Side-chain swaps in a minibinder against a protein adenylyltransferase

The target was a protein adenylyltransferase from Candidatus Saccharibacteria.

Target sequence: MHNRLGITTANELARAEKATAATMTTAILENVEPNSWKPSLLRDLHYKLFGQIYSWTGECRTAEIGKGTSHSAAAEHVTTQVETVLDALEQERQHWNPRTTAVLDRLAHYYSELNAIHPFREGNGRTIRLFLSLLTNHYGWWLDWTAMTAEENV

Starting binder sequence: MSEKEKAREEYVEELTDLLREAGFDPEYAFIRIPDDDDDDFDDANILVLYEPDPDDREEYENGEPPSRKELLAHGKVVSKIISEFLERRKKQ

A model of the two together, with the target as the first chain:
Amino acid sequence: MHNRLGITTANELARAEKATAATMTTAILENVEPNSWKPSLLRDLHYKLFGQIYSWTGECRTAEIGKGTSHSAAAEHVTTQVETVLDALEQERQHWNPRTTAVLDRLAHYYSELNAIHPFREGNGRTIRLFLSLLTNHYGWWLDWTAMTAEENV
Amino acid sequence: MSEKEKAREEYVEELTDLLREAGFDPEYAFIRIPDDDDDDFDDANILVLYEPDPDDREEYENGEPPSRKELLAHGKVVSKIISEFLERRKKQ
């Protein structure tokens, strides 16, 4: 995979990516306080997490649509899908009751919807989890993903 | 009750007890574990609300969230408790 660091082995690239993303995740949680939860934030977080490693970060993937189709059309299709989901999130969160477990089910729903769209070439899960963590932090909540990242647990 | 449902209840109860022992109020800690019927998702999401000082509860409930620093300190404790819990279960 092409990368800004000149790393040629998959194992070394994966380790560099993991270490960089972990460092950037901590820095973002400490320093970024968003005031909107729109597709541009999702792209910005992706760029912040992975921009030191990949040149294509912060840009939605193009959909597979036959040869000759412009990148602009494909990228707009993915962007529109993300926008639709995040518009629904924006409307729904205005009515969230923080004292019920129902919010957790809705967060899981939005995680699944965004993950299924798969807006980026790589790094979707980490970007979407960070996006949702920043949203819950905005409400004064801590959303913990520790159990999710343990591949063999629960 | 099935063995699966019993195991899920024990998982939630044990984790809730660990959080309570660390000072988190169970009324402000919500635990979600993926439905077993959805086996293609190995995801568990645990939402733990910041536990306000009892004297500050009304302000918190009226939309006065903790500072970012307080929330991150809170989150580090929660993540450590969950990590240690998961490690203990792996050794079973």
């Amino acid at each position: 995979m092409h990368n800004r660091l000149g790393i040629t082995t998959a194992n070394e690239l994966a380790r560099a990516e993991k270490a960089t993303a972990a460092t950037m995740t901590t820095a973002i949680l400490e320093n970024v306080e968003p005031n909107s939860w729109k597709p541009s934030l999702l792209r910005d977080l992706h760029y912040k997490l992975f921009g030191q490693i990949y040149s294509w970060t912060g840009e939605c993937r193009t959909a597979e649509i036959g040869k000759g189709t412009s990148h602009s059309a494909a990228a707009e299709h993915v962007t529109t899908q993300v926008e639709t989901v995040l518009d629904a999130l924006e409307q729904e969160r205005q009515h969230w009751n923080p004292r019920t477990t129902a919010v957790l089910d809705r967060l899981a729903h939005y995680y699944s919807e965004l993950n299924a769209i798969h807006p980026f070439r790589e790094g979707n899960g980490r970007t979407i989890r960070l996006f949702l963590s920043l949203l819950t932090n905005h409400y004064g909540w801590w959303l913990d993903w520790t159990a999710m990242t343990a591949e063999e647990n629960v | 009750m099935s063995e699966k449902e019993k195991a899920r209840e024990e998982y939630v109860e044990e984790l809730t007890d660990l959080l309570r022992e660390a000072g988190f109020d169970p009324e402000y800690a919500f635990i979600r574990i993926p439905d077993d019927d959805d086996d293609d998702f190995d995801d568990a999401n645990i939402l733990v609300l910041y536990e306000p000082d009892p004297d500050d509860r009304e302000e918190y409930e009226n939309g006065e969230p903790p500072s970012r620093k307080e929330l991150l300190a809170h989150g580090k404790v929660v993540s450590k408790i969950i990590s240690e819990f998961l490690e203990r279960r792996k050794k079973q």

All structures and binding outcomes here were predicted by computation, and none was measured.

The first design made the swap E27R in a binder loop, where the glutamate grazed target R99. In the model, this left the binder about as sticky as the starting baseline. The arginine found no steady partner, suggesting that the original contact mattered little.

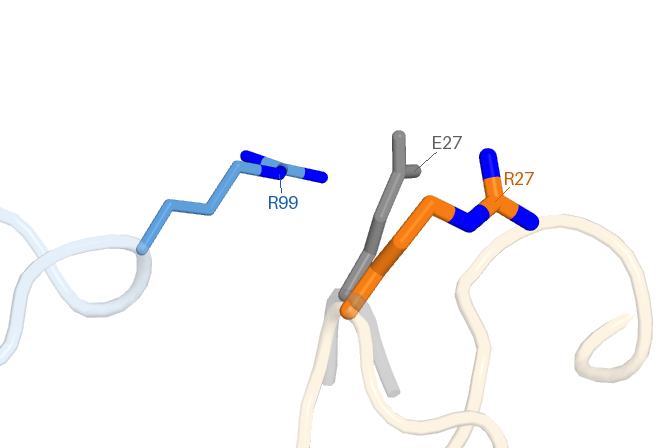
E27R beside target R99, with the old side chain gray, the new one orange and target residues blue. These views use one predicted model apiece and draw its polar contacts as dashes; the description keeps to bonds found in a majority of the models.

The next design carried R32A/V78L. R32, on the binder's first strand, lay against target L104 and A108 and formed a salt bridge with D105, while V78, on the second helix, touched target W142 and D144. Checked computationally, the pair looked like a wash. Alanine kept only L104 and leucine only D144. The salt bridge seemed dispensable, at least in this combination.

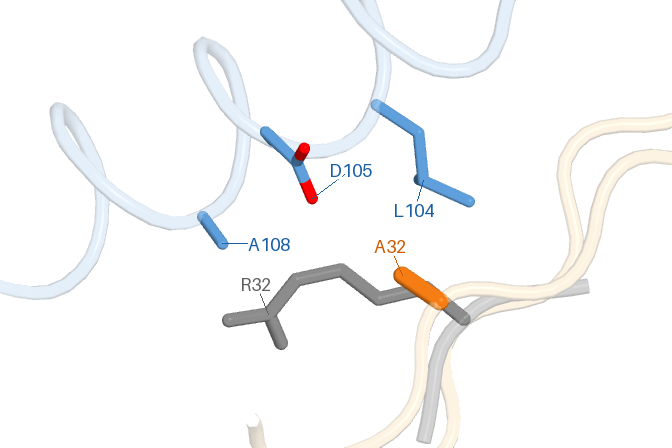
R32A with target L104, D105 and A108.

R32L/R68Y/I82N changed the same strand arginine and two residues of the second helix. R68 hydrogen-bonded to the target backbone at L29 and V32 and touched E33; I82 rested on target D144 and T146. With these swaps, the binder ended up weaker in the prediction. Y68 and N82 hydrogen-bonded to target N137 and D144, respectively, but L32 retained only L104. The new polar contacts apparently did not repay the losses, though no single swap could be blamed.

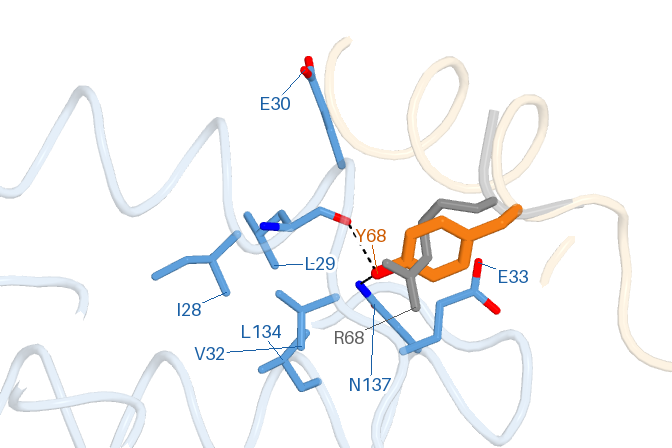
R68Y with target L29, E30, V32, E33 and N137.

In E51Q/I82V/K90R, only I82 had steady target contacts to begin with, at D144 and T146. This variant was predicted to bind more strongly and became the baseline. Q51, in a loop, settled against target P98 and W141 and hydrogen-bonded to the R99 backbone. V82 kept T146, and R90 made no lasting contact. A neutral amide may have been easier to bury than a carboxylate, but its contribution was not isolated.

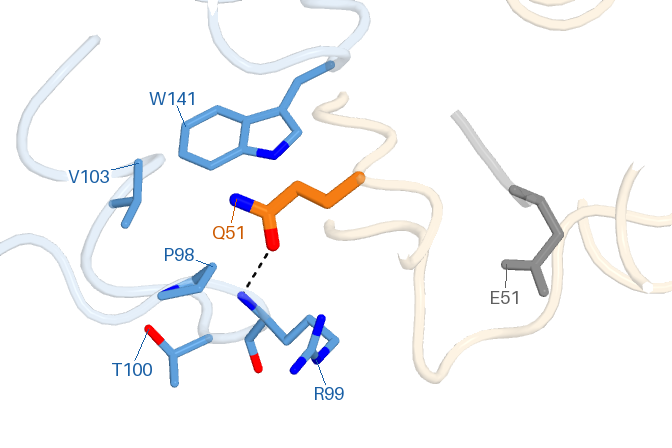
E51Q with target P98, R99 and W141, the old binder overlaid on the new pose.

L72I altered a second-helix leucine that sat against target L29, E30 and W142. The swap spared predicted affinity, and the baseline stood. Isoleucine reached the same residues, so this patch seemed to accept either branching pattern.

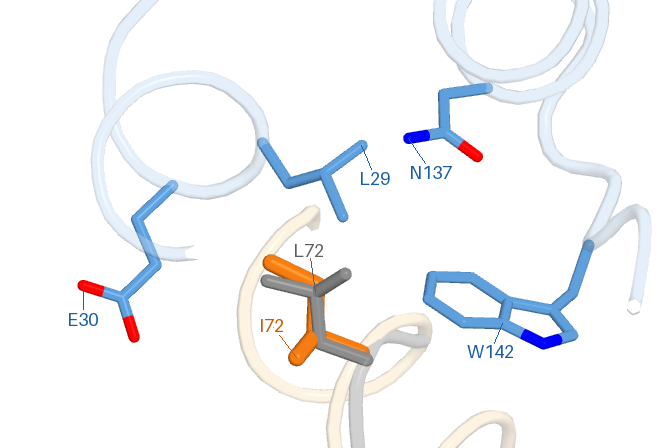
L72I with target L29, E30 and W142.

V48S lay in the binder's second strand, where valine paired with target D144 through a backbone hydrogen bond. It rendered the modelled binder less sticky. Serine kept that bond, so the contacts did not explain the decline. Valine favors strand geometry more than serine does and may have helped hold the segment in shape.

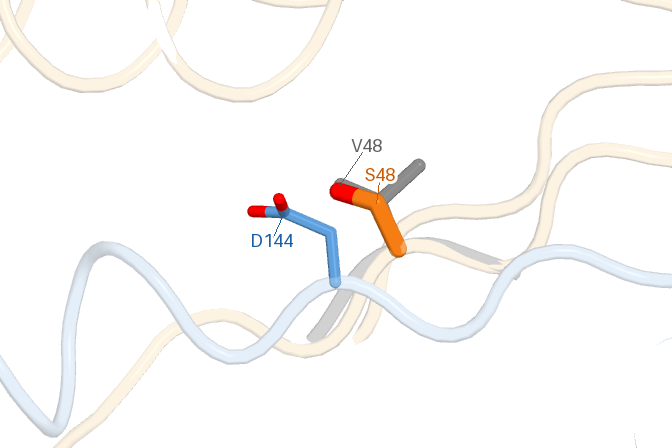
V48S with target D144.

R32F/G75Y/L86Q replaced the arginine bridging to target D105, a second-helix glycine that skimmed target W142 and D144, and a leucine farther along that lay on target A147. Computationally, this looked like a large downgrade. No reliable bound arrangement emerged, so the new contacts were unknown. Tyrosine may have crowded the space beside the glycine, though either other swap could have contributed.

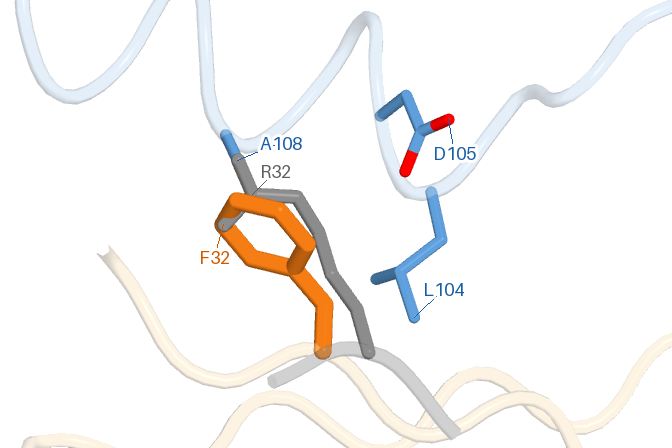
R32F with target L104, D105 and A108.

I46A/Q51L/D53R changed three loop residues. I46 brushed target D144, A147 and M148, Q51 touched target P98 and W141 and bonded to the R99 backbone, and D53 formed a salt bridge with R99. With all three in, predicted binding ended up much like the baseline's, and they were not kept. A46 remained peripheral, L51 preserved the packing without the hydrogen bond, and R53 lost steady contact. Neither polar link to R99 appeared essential.

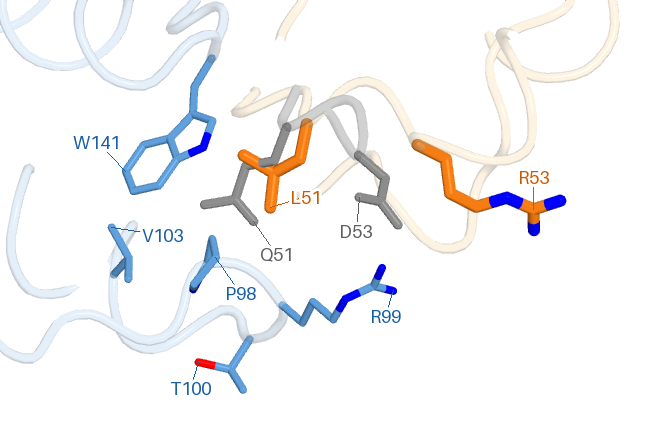
Q51L and D53R with target P98, R99 and W141.

A44M lengthened a loop residue that just reached target A147 and M148. This variant was expected to bind about as strongly and was set aside. Methionine only skimmed those residues and E151, while binder L47 lost contact with M148. The extra length apparently found no pocket to fill.

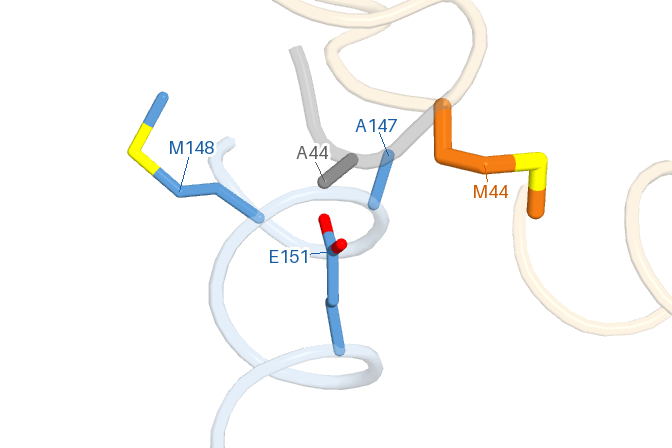
A44M with target A147, M148 and E151.

R68A removed the second-helix side chain that hydrogen-bonded to the target backbone at L29 and V32. The swap boosted predicted affinity and joined the baseline. Alanine nestled against target E30, and the gain came even though binder S79 also lost its hydrogen bond to target D144. A small, helix-favoring residue may have fitted better than a flexible arginine, whose bonds came at the cost of immobilizing it and shedding water.

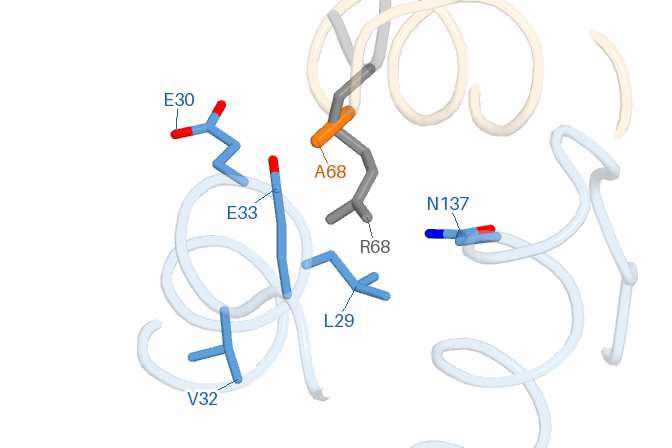
R68A with target L29, E30, V32 and E33.

L47Q/L72N exchanged two leucines for amides. L47, on the second strand, packed against target L104, A108, W145 and M148, and L72 against target L29, E30 and W142. The pair made the modelled binder far less sticky. Both new side chains only grazed their surroundings. These largely nonpolar patches probably needed hydrocarbon cover, although the two losses could not be separated.

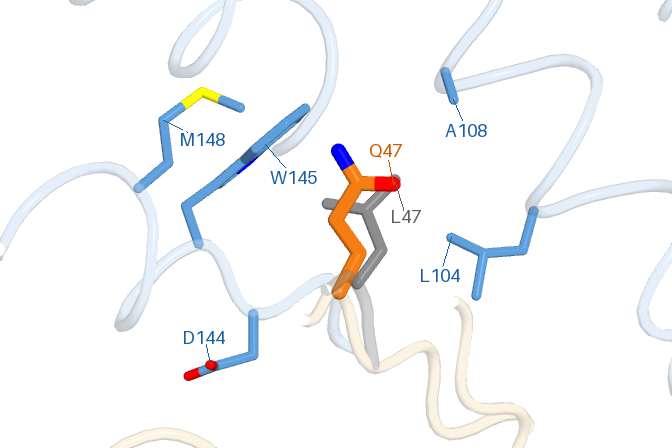
L47Q with target L104, A108, W145 and M148.

Y50L changed the second-strand residue whose backbone hydrogen-bonded to that of target W142. In the computed comparison, it looked like a downgrade. Leucine kept the bond and added side-chain contact with W142, but binder N45 and L47 lost target M148, and binder L49 lost target V103. Tyrosine may have helped position the strand, so that replacing it loosened contacts elsewhere.

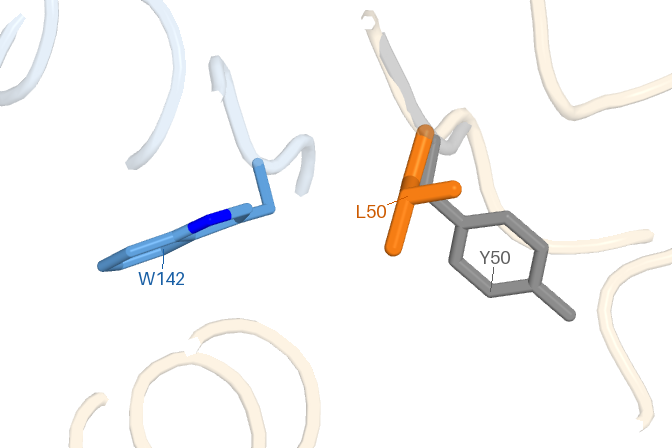
Y50L with target W142.

E21K/I46M combined a first-helix glutamate that had no steady target contact with a loop isoleucine that brushed target D144 and A147. With both swaps, the binder ended up stronger in the prediction, and this became the baseline. M46 packed against A147, while K21 made no lasting contact. Binder Q51 also gained a hydrogen bond to the target T100 backbone, and binder D53 packed against target R99. Methionine's reach offered a plausible explanation, but an indirect effect of the charge reversal remained possible.

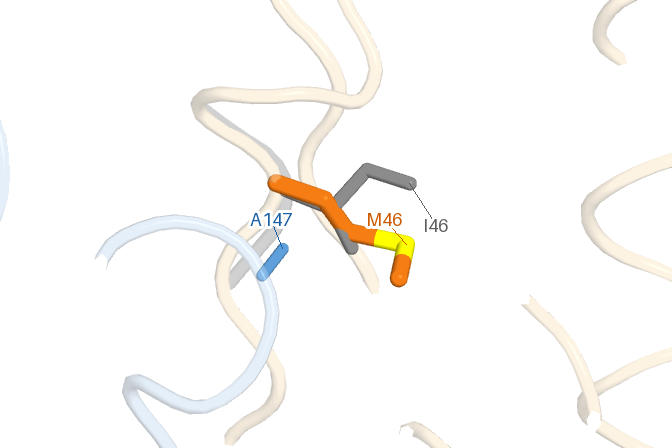
I46M with target A147.

R32D/S79D/L86R replaced the arginine paired with target D105, a second-helix serine now hydrogen-bonded to target T146, and the leucine on target A147. The variant was predicted to bind far less strongly. The model gave no trustworthy placement of the binder. Aspartates near target D105 and D144 could have been repelled, and arginine may have suited the small nonpolar A147 poorly.

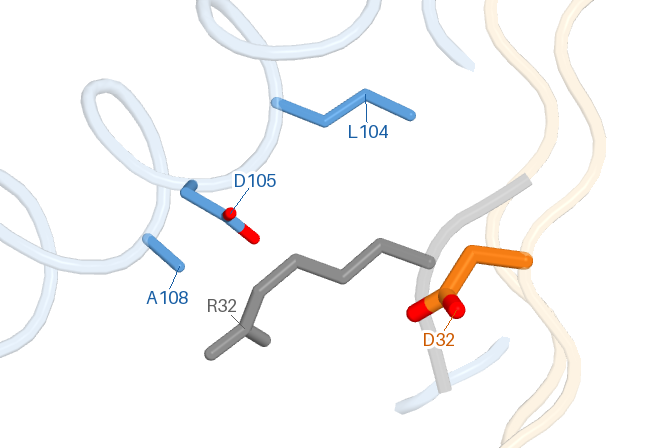
R32D with target L104, D105 and A108.

L47Y/A68L/L72M enlarged the leucine set among target L104, A108, W145 and M148 and the alanine on target E30, and replaced the leucine on target L29 and E30. These swaps severely compromised predicted affinity. The binder shifted, leaving Y47 on target L104 and L143, L68 on E30 and E33, and M72 on E30 and W142. Binder R32 lost its packing against target D105 and A108. Added bulk probably displaced a close-fitting surface, though the responsible swap was uncertain.

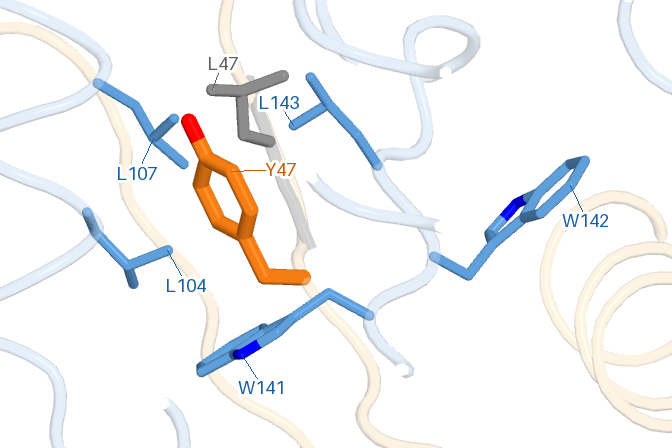
L47Y with target L104, L107 and L143, the old binder overlaid on the new pose.

Y50P replaced the tyrosine whose backbone paired with target W142. It rendered the modelled binder far less sticky. Proline touched W142, but the backbone bond vanished, binder L49 lost target T136, and binder Q51 let go of target R99. Proline has no amide hydrogen to donate and distorts strands, which would explain why it fared worse than leucine, which preserved the pairing.

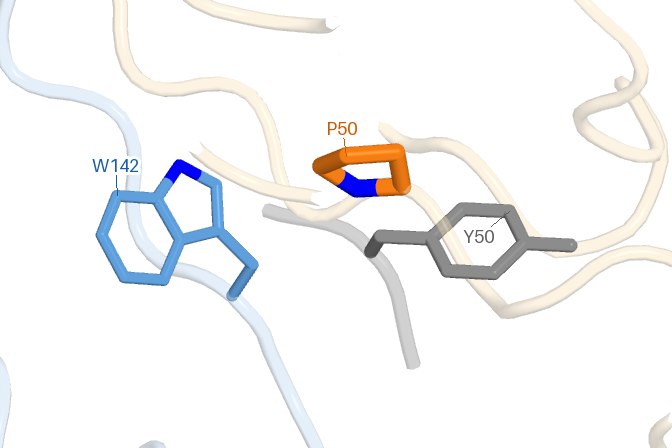
Y50P with target W142.

The best design carried E21K/I46M/E51Q/R68A/I82V/K90R. It was predicted to bind far better than the starting binder, with a confidently modelled interface.

Final binder sequence: MSEKEKAREEYVEELTDLLRKAGFDPEYAFIRIPDDDDDDFDDANMLVLYQPDPDDREEYENGEPPSAKELLAHGKVVSKIVSEFLERRRKQ

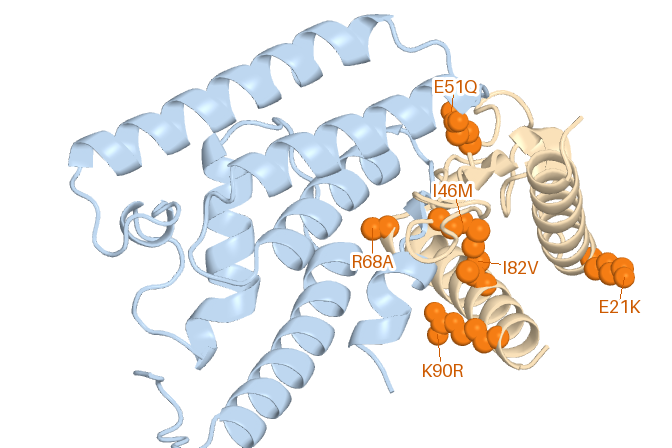
The final complex, with the target pale blue, the binder pale orange and side chains that differ from the start as orange spheres.

The predictions favored a binder whose second strand paired with target D144 and W142 through the backbones of V48 and Y50. Valine and tyrosine did better there than serine at 48 or leucine and especially proline at 50. Alongside them, binder L47 and L49 covered the nonpolar target surface around L104, with L49 reaching V103, L107, W141 and L143.

On the binder's second helix, the predictions favored alanine at 68 and accepted leucine or isoleucine at 72, facing target L29 and E30. Binder Q51 near target R99, M46 on target A147 and V82 on target T146 belonged to successful combinations, although none was tested alone. Binder R32 remained paired with target D105, but individual salt bridges seemed less important than strand pairing and close packing. The combinations to avoid, by these predictions, put amides at 47 and 72, added bulk at 47 and 68 or at 75, or placed acids at 32 and 79 with arginine at 86.